Designing a minibinder against a bacterial TerD domain-containing protein

The target is a bacterial TerD domain-containing protein, with this sequence: MELKQKGSEANVGGFKQLMVAMRWTTAADFDLAAAYETKEGKQGLVYFGEKGDLNAFPFMQLSGDEGVGDKGGKNEEVMRITKLDDMKYVWLMCWDYGRVKDGSAARFKDSDVTLSLLDDTGTSHDVTLDTGDMGNVAVIATIDNTSPIGARLINTSKAGTLKGLKKLQDLIDIINE

The starting design is a helical minibinder of 63 residues: DQRRLMRAFFEILREYGDRFTNDDVAEIFILYLRLEDEGPDPDEAIAKLYEGAREILRKRAAR

Computed backbone of the complex, before any changes:
């Protein structure tokens, strides 16, 4: 299912494995990350500096550059998720770390950022980052696991500008804007 | 046909997953996405996906 517009939703969940790929079209050097909040209120981040684990909490793991290799473009990042049971929210994010460090911004729309999601139940989704705003951090999609009926995938498409990645709350503030 | 390539991807993980690193799985997933984007003959796409997986296994077995 294609989620091209901000606010678009699809059902997700019931999987043992979810594959997530971020892809883009420009020379920008984006990182894929996932922020999360558990049902017990614990917040955390899976990113290059703390890549996670598939067999223990948080049951999400970012792949390194070596696994993607030189054979393709430099414009692909992959994360795997094996369990959502502990999570209230997972926010799939990207940022340009160089711009975050100096506080500069660019227009994400120019990079054609997308997520491709595939789970082991045979369900696939494509999410397009749908914002015309300047920024150096974006929330692309939210996995909302608050409903007893099941998890939802939401095209969130929120952009913000940070100077430094000093604390997780700065990312949470962008999510909540 | 899209379902056939998708099933092949997860069959590769089931059959060979213990021998792949997380980065190997990511490489195979990117190959899957490229094959899906091309829209090729499903039999050809599945064969290419398995060959990609076998090539990774050969690299891991090098001594």
């Amino acid at each position: 299912m294609e989620l091209k517009q901000k606010g678009s939703e699809a059902n997700v969940g019931g999987f043992k494995q979810l594959m997530v790929a971020m892809r883009w079209t420009t020379a920008a050097d984006f990182d894929l990350a996932a922020a999360y909040e558990t049902k017990e209120g614990k917040q955390g981040l899976v990113y290059f500096g703390e890549k996670g684990d598939l067999n223990a909490f948080p049951f999400m793991q970012l792949s390194g550059d070596e696994g993607v290799g030189d054979k393709g473009g430099k414009n692909e990042e992959v994360m795997r998720i094996t369990k959502l049971d502990d999570m209230k929210y997972v926010w799939l994010m990207c940022w340009d770390y160089g711009r975050v460090k100096d506080g500069s911004a660019a227009r994400f729309k120019d990079s054609d950022v997308t997520l491709s999601l595939l789970d082991d139940t045979g369900t696939s989704h494509d999410v397009t980052l749908d914002t015309g705003d300047m920024g150096n951090v974006a929330v692309i999609a939210t996995i909302d696991n608050t409903s007893p009926i099941g998890a939802r995938l939401i095209n969130t498409s929120k952009a913000g500008t940070l100077k430094g990645l000093k604390k997780l709350q700065d990312l949470i503030d962008i999510i909540n804007e | 046909d899209q379902r056939r390539l998708m099933r092949a991807f997860f069959e590769i993980l089931r059959e060979y997953g213990d021998r792949f690193t997380n980065d190997d799985v990511a490489e195979i997933f990117i190959l899957y996405l490229r094959l899906e984007d091309e829209g090729p003959d499903p039999d050809e796409a599945i064969a290419k996906l398995y060959e990609g997986a076998r090539e990774i296994l050969r690299k891991r077995a090098a001594r």

All structures and binding outcomes here come from computation, and none has been measured.

The binder lays two helices against the target's strands and nearby loops. From helix 1, M6, F9 and F10 cover target M19 and the stretch from L118 to G122. Helix 2 sets V25, A26, F29, I30, Y32 and L33 against a surface that includes target M19, A21, V78, S116 and L118. At one end of this helix, N22 and D23 hydrogen-bond to the target. At the other, R34 and D37 form salt bridges with target E76 and R23, respectively. Each variant is made from the current lead, the best design so far, and compared with it.

1. D37T leaves predicted binding about the same. The aspartate on helix 2 pairs with target R23, whereas the neutral threonine only grazes it. The salt bridge seems to add little, perhaps because water competes for both charges. The starting design remains the lead.

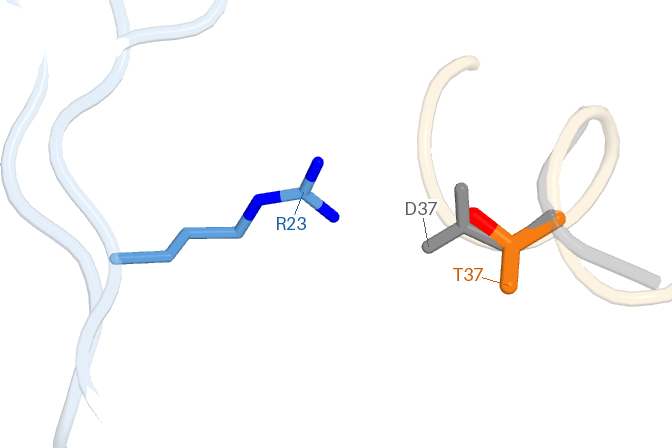
D37T beside target R23, with the old side chain in gray, the new one in orange and target residues in blue. The close-ups each come from a single predicted structure, whose polar contacts are dashed; the description keeps to bonds found in a majority of the models.

2. N22D with Y32Q ranks about level with the current lead. N22 rests against target Q61 and hydrogen-bonds to target S63 and R80; D22 trades these contacts for a salt bridge with R80. Q32 gives up most of the tyrosine's contact with target L118, and binder M6 shifts from target G122 to S124. The edits may each be harmless or may offset one another. Neither is kept.

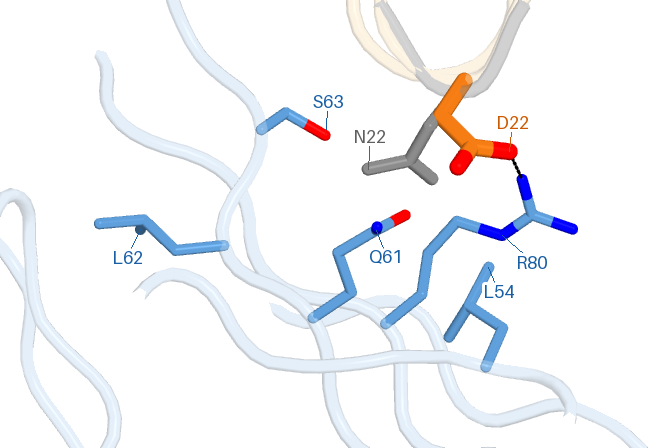
N22D among target L54, Q61, L62, S63 and R80.

3. V25R is predicted to weaken binding. The valine on helix 2 fits against target M19 and R80. Arginine loses the M19 contact and brings its positive charge close to R80, which also loses its hydrogen bond to binder N22. Repulsion and poorer packing are both plausible causes, and V25 stays.

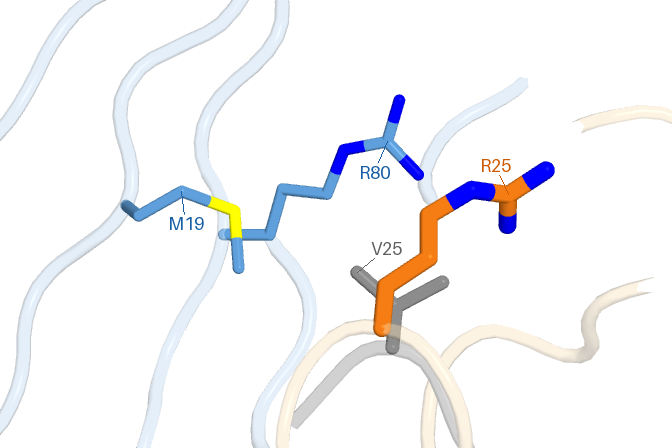
V25R next to target M19 and R80.

4. L33S gives a large predicted loss. The leucine on helix 2 lies against target R23 and S116. With serine, the complex cannot be modelled reliably, so there are no new contacts to read. A small polar group probably leaves empty the space that leucine fills. The edit is dropped.

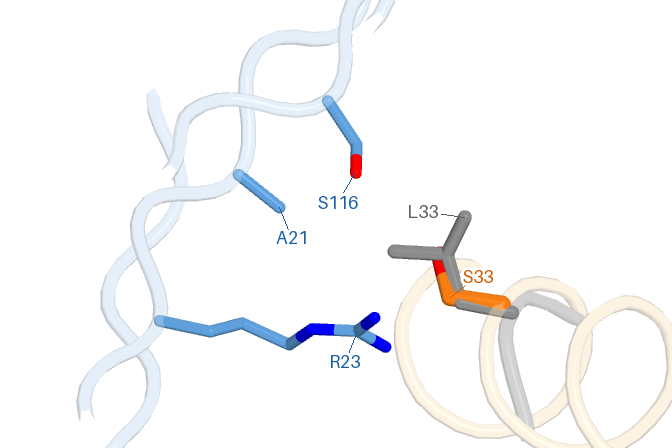
L33S with target A21, R23 and S116.

5. Y32F with A47R is expected to enhance affinity. F32 keeps the tyrosine's contact with target L118, and binder F10 now reaches target M19 too. Position 47, on helix 3, has no lasting target contact before or after. Removing a hydroxyl may suit the nonpolar L118, but neither edit is tested alone, so the credit cannot be assigned. Both enter the current lead.

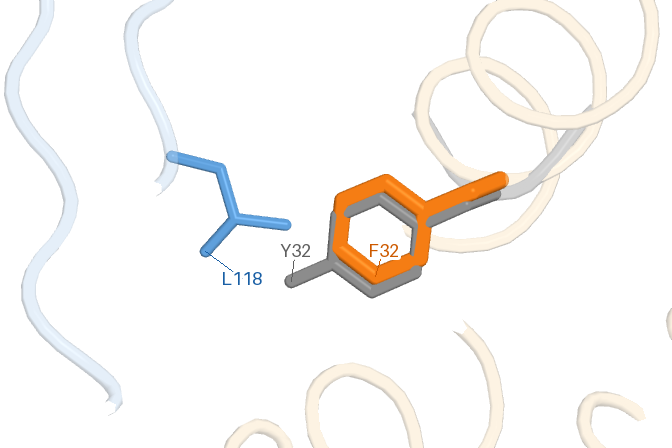
Y32F against target L118.

6. D23G makes no appreciable difference to computed binding. Glycine removes the hydrogen bond from this helix 2 position to the backbone of target G64. Meanwhile, binder N22 gains a hydrogen bond to target Q61 and a contact with S63, which may compensate. The lead keeps D23, though it appears dispensable.

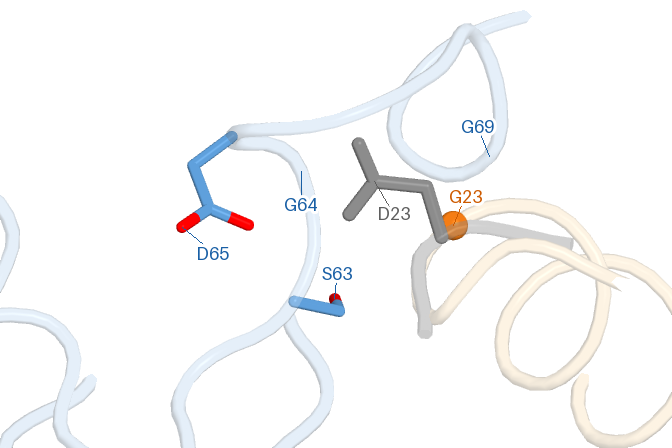
D23G near target S63, G64, D65 and G69.

7. I30Y with L33F ranks far lower. Both rings extend their reach: Y30 adds target K74 to the isoleucine's contacts with E76 and V78, and F33 adds target A21 to R23 and S116. However, binder F29 loses its contact with A21, and binder R34 loses its salt bridge with E76. The bulkier residues seem to crowd out their neighbours, so touching more of the target need not mean fitting it better. Both edits are discarded.

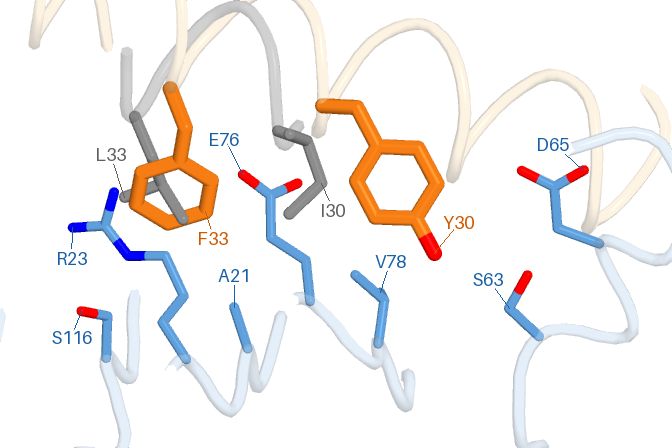
I30Y and L33F with target A21, R23, S63, D65, E76, V78 and S116.

8. With R34P, computed binding goes down sharply. The salt bridge to target E76 disappears, proline makes no lasting contact in its place, and binder L33 comes away from target S116. Proline lacks the backbone NH that a helix needs for hydrogen bonding, so distortion of helix 2 may matter as much as the missing charge. R34 stays.

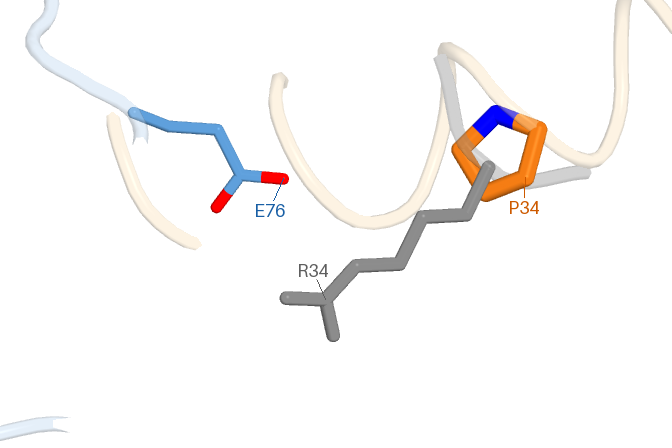
R34P opposite target E76.

9. N22Y with F32Y is expected to reduce affinity greatly. Y22 touches target L54 and Q61 but lacks the asparagine's hydrogen bond to target R80. Y32 still meets target L118, while binder F10 loses the M19 contact that appeared in variant 5. A ring may be too large for the polar site at position 22, although the restored tyrosine at 32 could share the blame. The lead is unchanged.

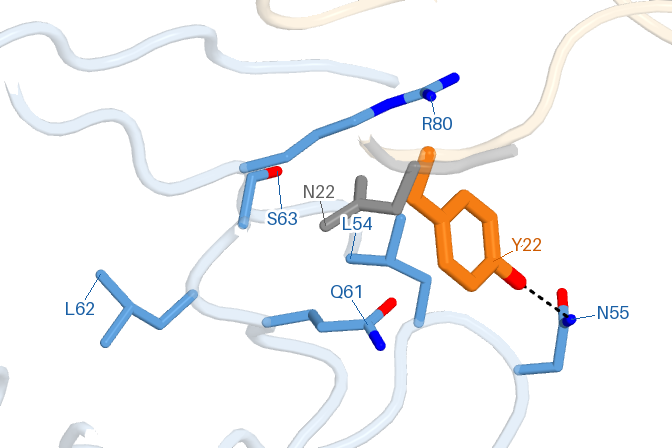
N22Y among target L54, N55, Q61, L62, S63 and R80.

10. N22T produces a large predicted loss. In the current lead, asparagine lies against target Q61 and hydrogen-bonds to target R80; with threonine, no dependable binding arrangement emerges. Polarity alone seems insufficient here. The shorter, branched side chain may fail to reach R80 or may unsettle this end of helix 2. N22 is retained.

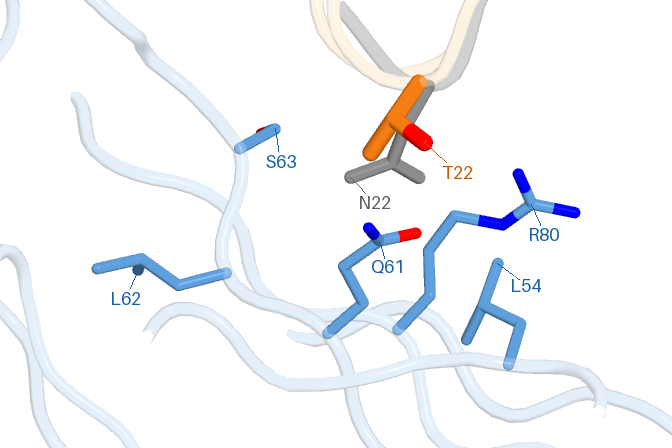
N22T laid onto the earlier design's pose, with target L54, Q61, L62, S63 and R80.

11. N22D with L33F is predicted to weaken binding severely. The placement of the binder becomes too uncertain to say what replaces the contacts of N22 with target Q61 and R80, or of L33 with target R23 and S116. D22 is tolerated in variant 2, whereas F33 also features in the steep drop of variant 7. That makes F33 the likelier cause, though it is never tested alone. Neither edit is kept.

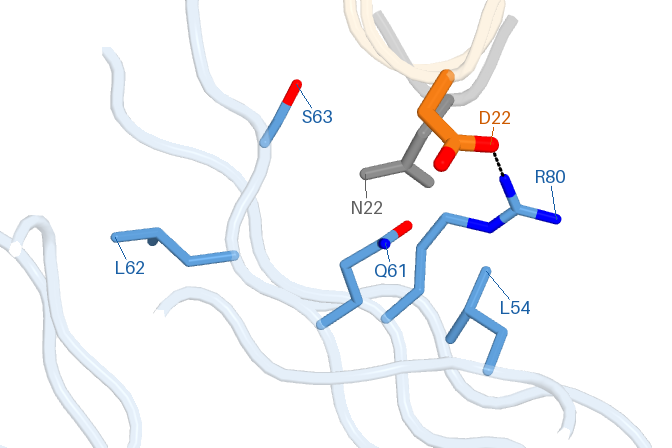
N22D with target L54, Q61, L62, S63 and R80.

12. I30G ranks far below the current lead. Isoleucine covers target E76 and V78, and the glycine variant yields no trustworthy model of the complex. Glycine removes that packing surface and also favors helices poorly, either of which could account for the result. I30 stays.

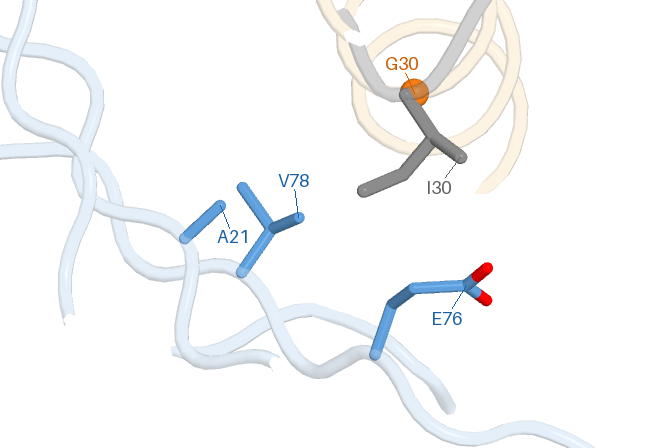
I30G laid onto the earlier design's pose, with target A21, E76 and V78.

13. L31H gives a predicted gain. Although position 31 belongs to helix 2, neither leucine nor histidine makes lasting contact with the target. The contacts do not explain the improvement, which may be an indirect effect on the binder's own structure. H31 joins F32 and R47 in the current lead.

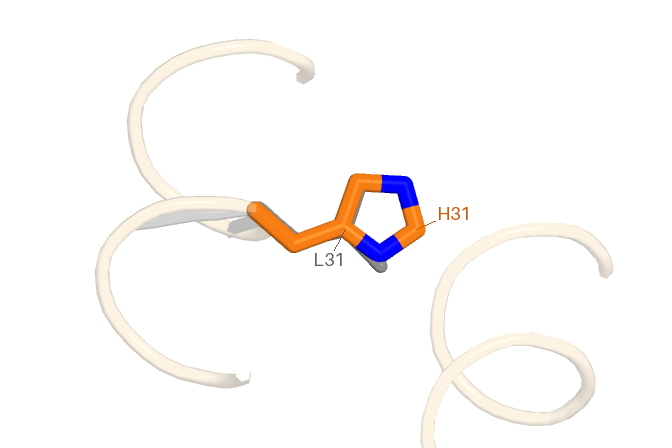
L31H, with no target residue close enough to be drawn.

14. L33I is expected to reduce affinity by a wide margin. Isoleucine keeps the contact with target R23 but loses target S116. The two side chains are equally large and both nonpolar, but isoleucine branches nearer the backbone. Together with the serine and phenylalanine variants, this suggests that the site needs leucine's particular shape. L33 is retained.

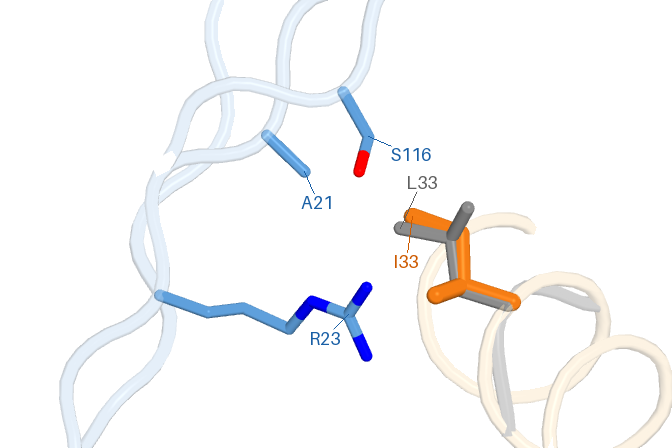
L33I beside target A21, R23 and S116.

15. With V25I, computed binding goes down. Isoleucine still touches target R80 but loses target M19, just as arginine does in variant 3. Since no charge is added this time, the simplest reading of both results is that larger side chains sit poorly where valine meets both residues. The lead keeps V25.

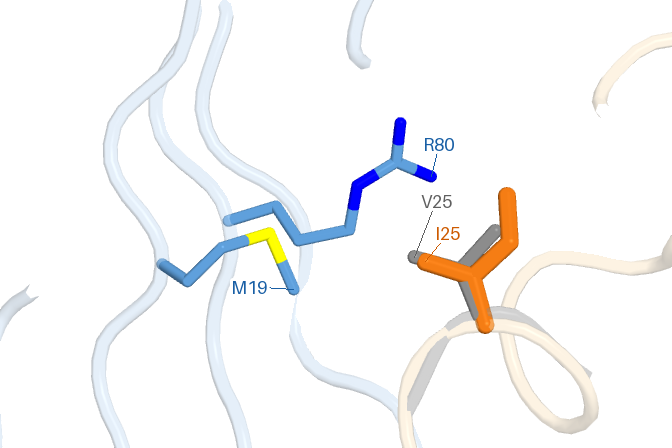
V25I next to target M19 and R80.

16. M6N with R7L is predicted to strengthen binding. On helix 1, N6 preserves the methionine's contacts with target L118 and G122 and adds a hydrogen bond to the G122 backbone. L7 settles against G122, where arginine has no lasting contact. Binder R3 also gains a hydrogen bond to the backbone of target T121, and binder N22 gains one to target Q61. A loop's exposed backbone offers polar partners, and glycine allows close approach, which may explain why the pair suits this site. Their separate contributions are unknown, and both are carried forward.

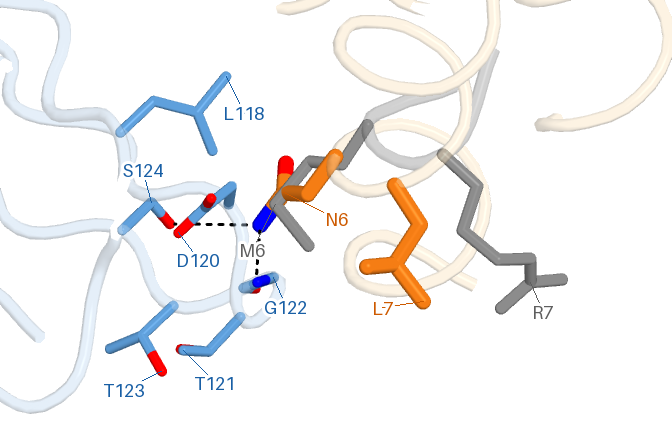
M6N and R7L against target L118, D120, T121, G122, T123 and S124.

17. E36R with K59R leaves expected affinity essentially unchanged. E36, on helix 2, has no lasting target contact. R36 forms a salt bridge with target D126 but also approaches the positive target R23, so attraction and repulsion may cancel. Position 59, on helix 3, stays clear of the target with either residue. Neither edit is adopted.

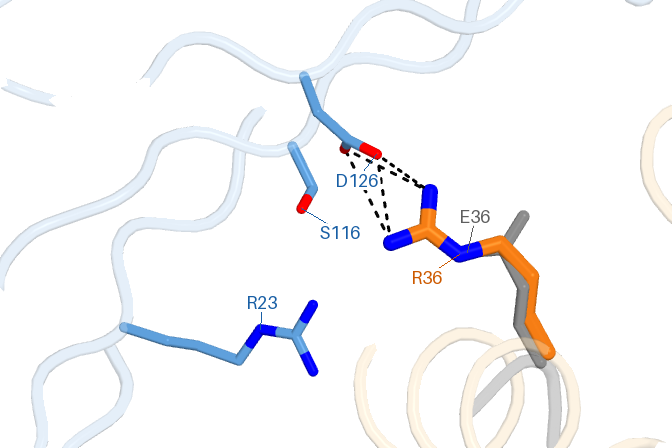
E36R near target R23, S116 and D126.

18. L13N with D37I ranks much lower. L13, on helix 1, only brushes target Q17 and R80, and asparagine loses even that. I37 exchanges the salt bridge with target R23 for a glancing contact, and binder N22 loses its packing against target Q61. Since variant 1 gives up the same bridge at no evident cost, its loss is an unlikely explanation. L13 may support the binder's fold, or isoleucine may be unsuitable at 37; the pair cannot distinguish these possibilities. Both edits are dropped.

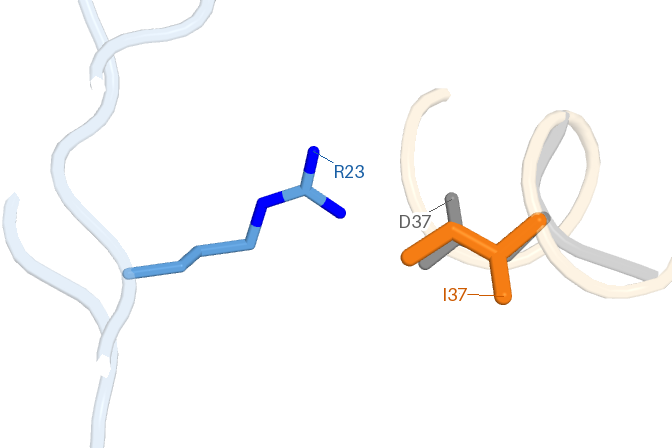
D37I beside target R23.

The best design overall is variant 16, which carries M6N, R7L, L31H, Y32F and A47R. It shows a large predicted gain over the start, and its interface is modelled with confidence. Its sequence is: DQRRLNLAFFEILREYGDRFTNDDVAEIFIHFLRLEDEGPDPDEAIRKLYEGAREILRKRAAR

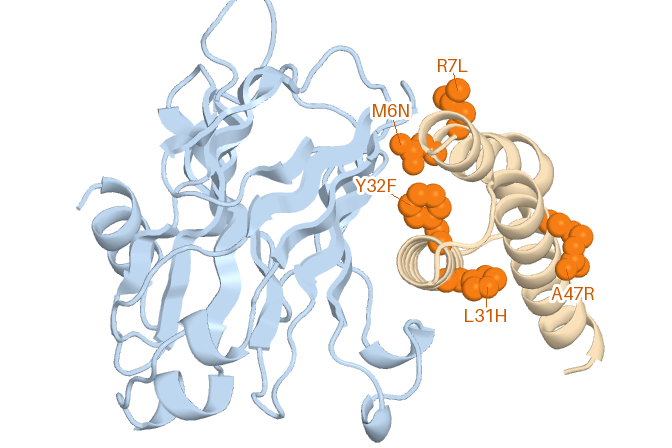
The whole final complex, with the target in pale blue, the binder in pale orange and the side chains that differ from the start as orange spheres.

For this target, the predictions favor a closely fitted nonpolar face on helix 2: compact V25 against target M19 and R80, I30 over target E76 and V78, and leucine specifically at 33, against target R23 and S116. Binder F9, F10, A26 and F29 complete the cover of target M19, A21, V78 and L118, although no variant tests them. F32, also against L118, belongs to a favorable pair of edits.

Around this core, the models favor N22 beside target Q61 and R80, with aspartate possibly tolerated, and R34 opposite target E76. On helix 1, they favor N6 and L7 together at the target's G122 loop. The polar contacts of binder D23 and D37 appear less important, while H31 is favored without touching the target.

The predictions argue against larger residues at binder position 25, especially a positive charge beside target R80, and against shrinking or reshaping L33. Glycine at 30, proline at 34, threonine at 22 and the combination of L13N with D37I are also best avoided. Aromatic rings at 22, 30 and 33 are suspect, though each is tried only alongside another edit.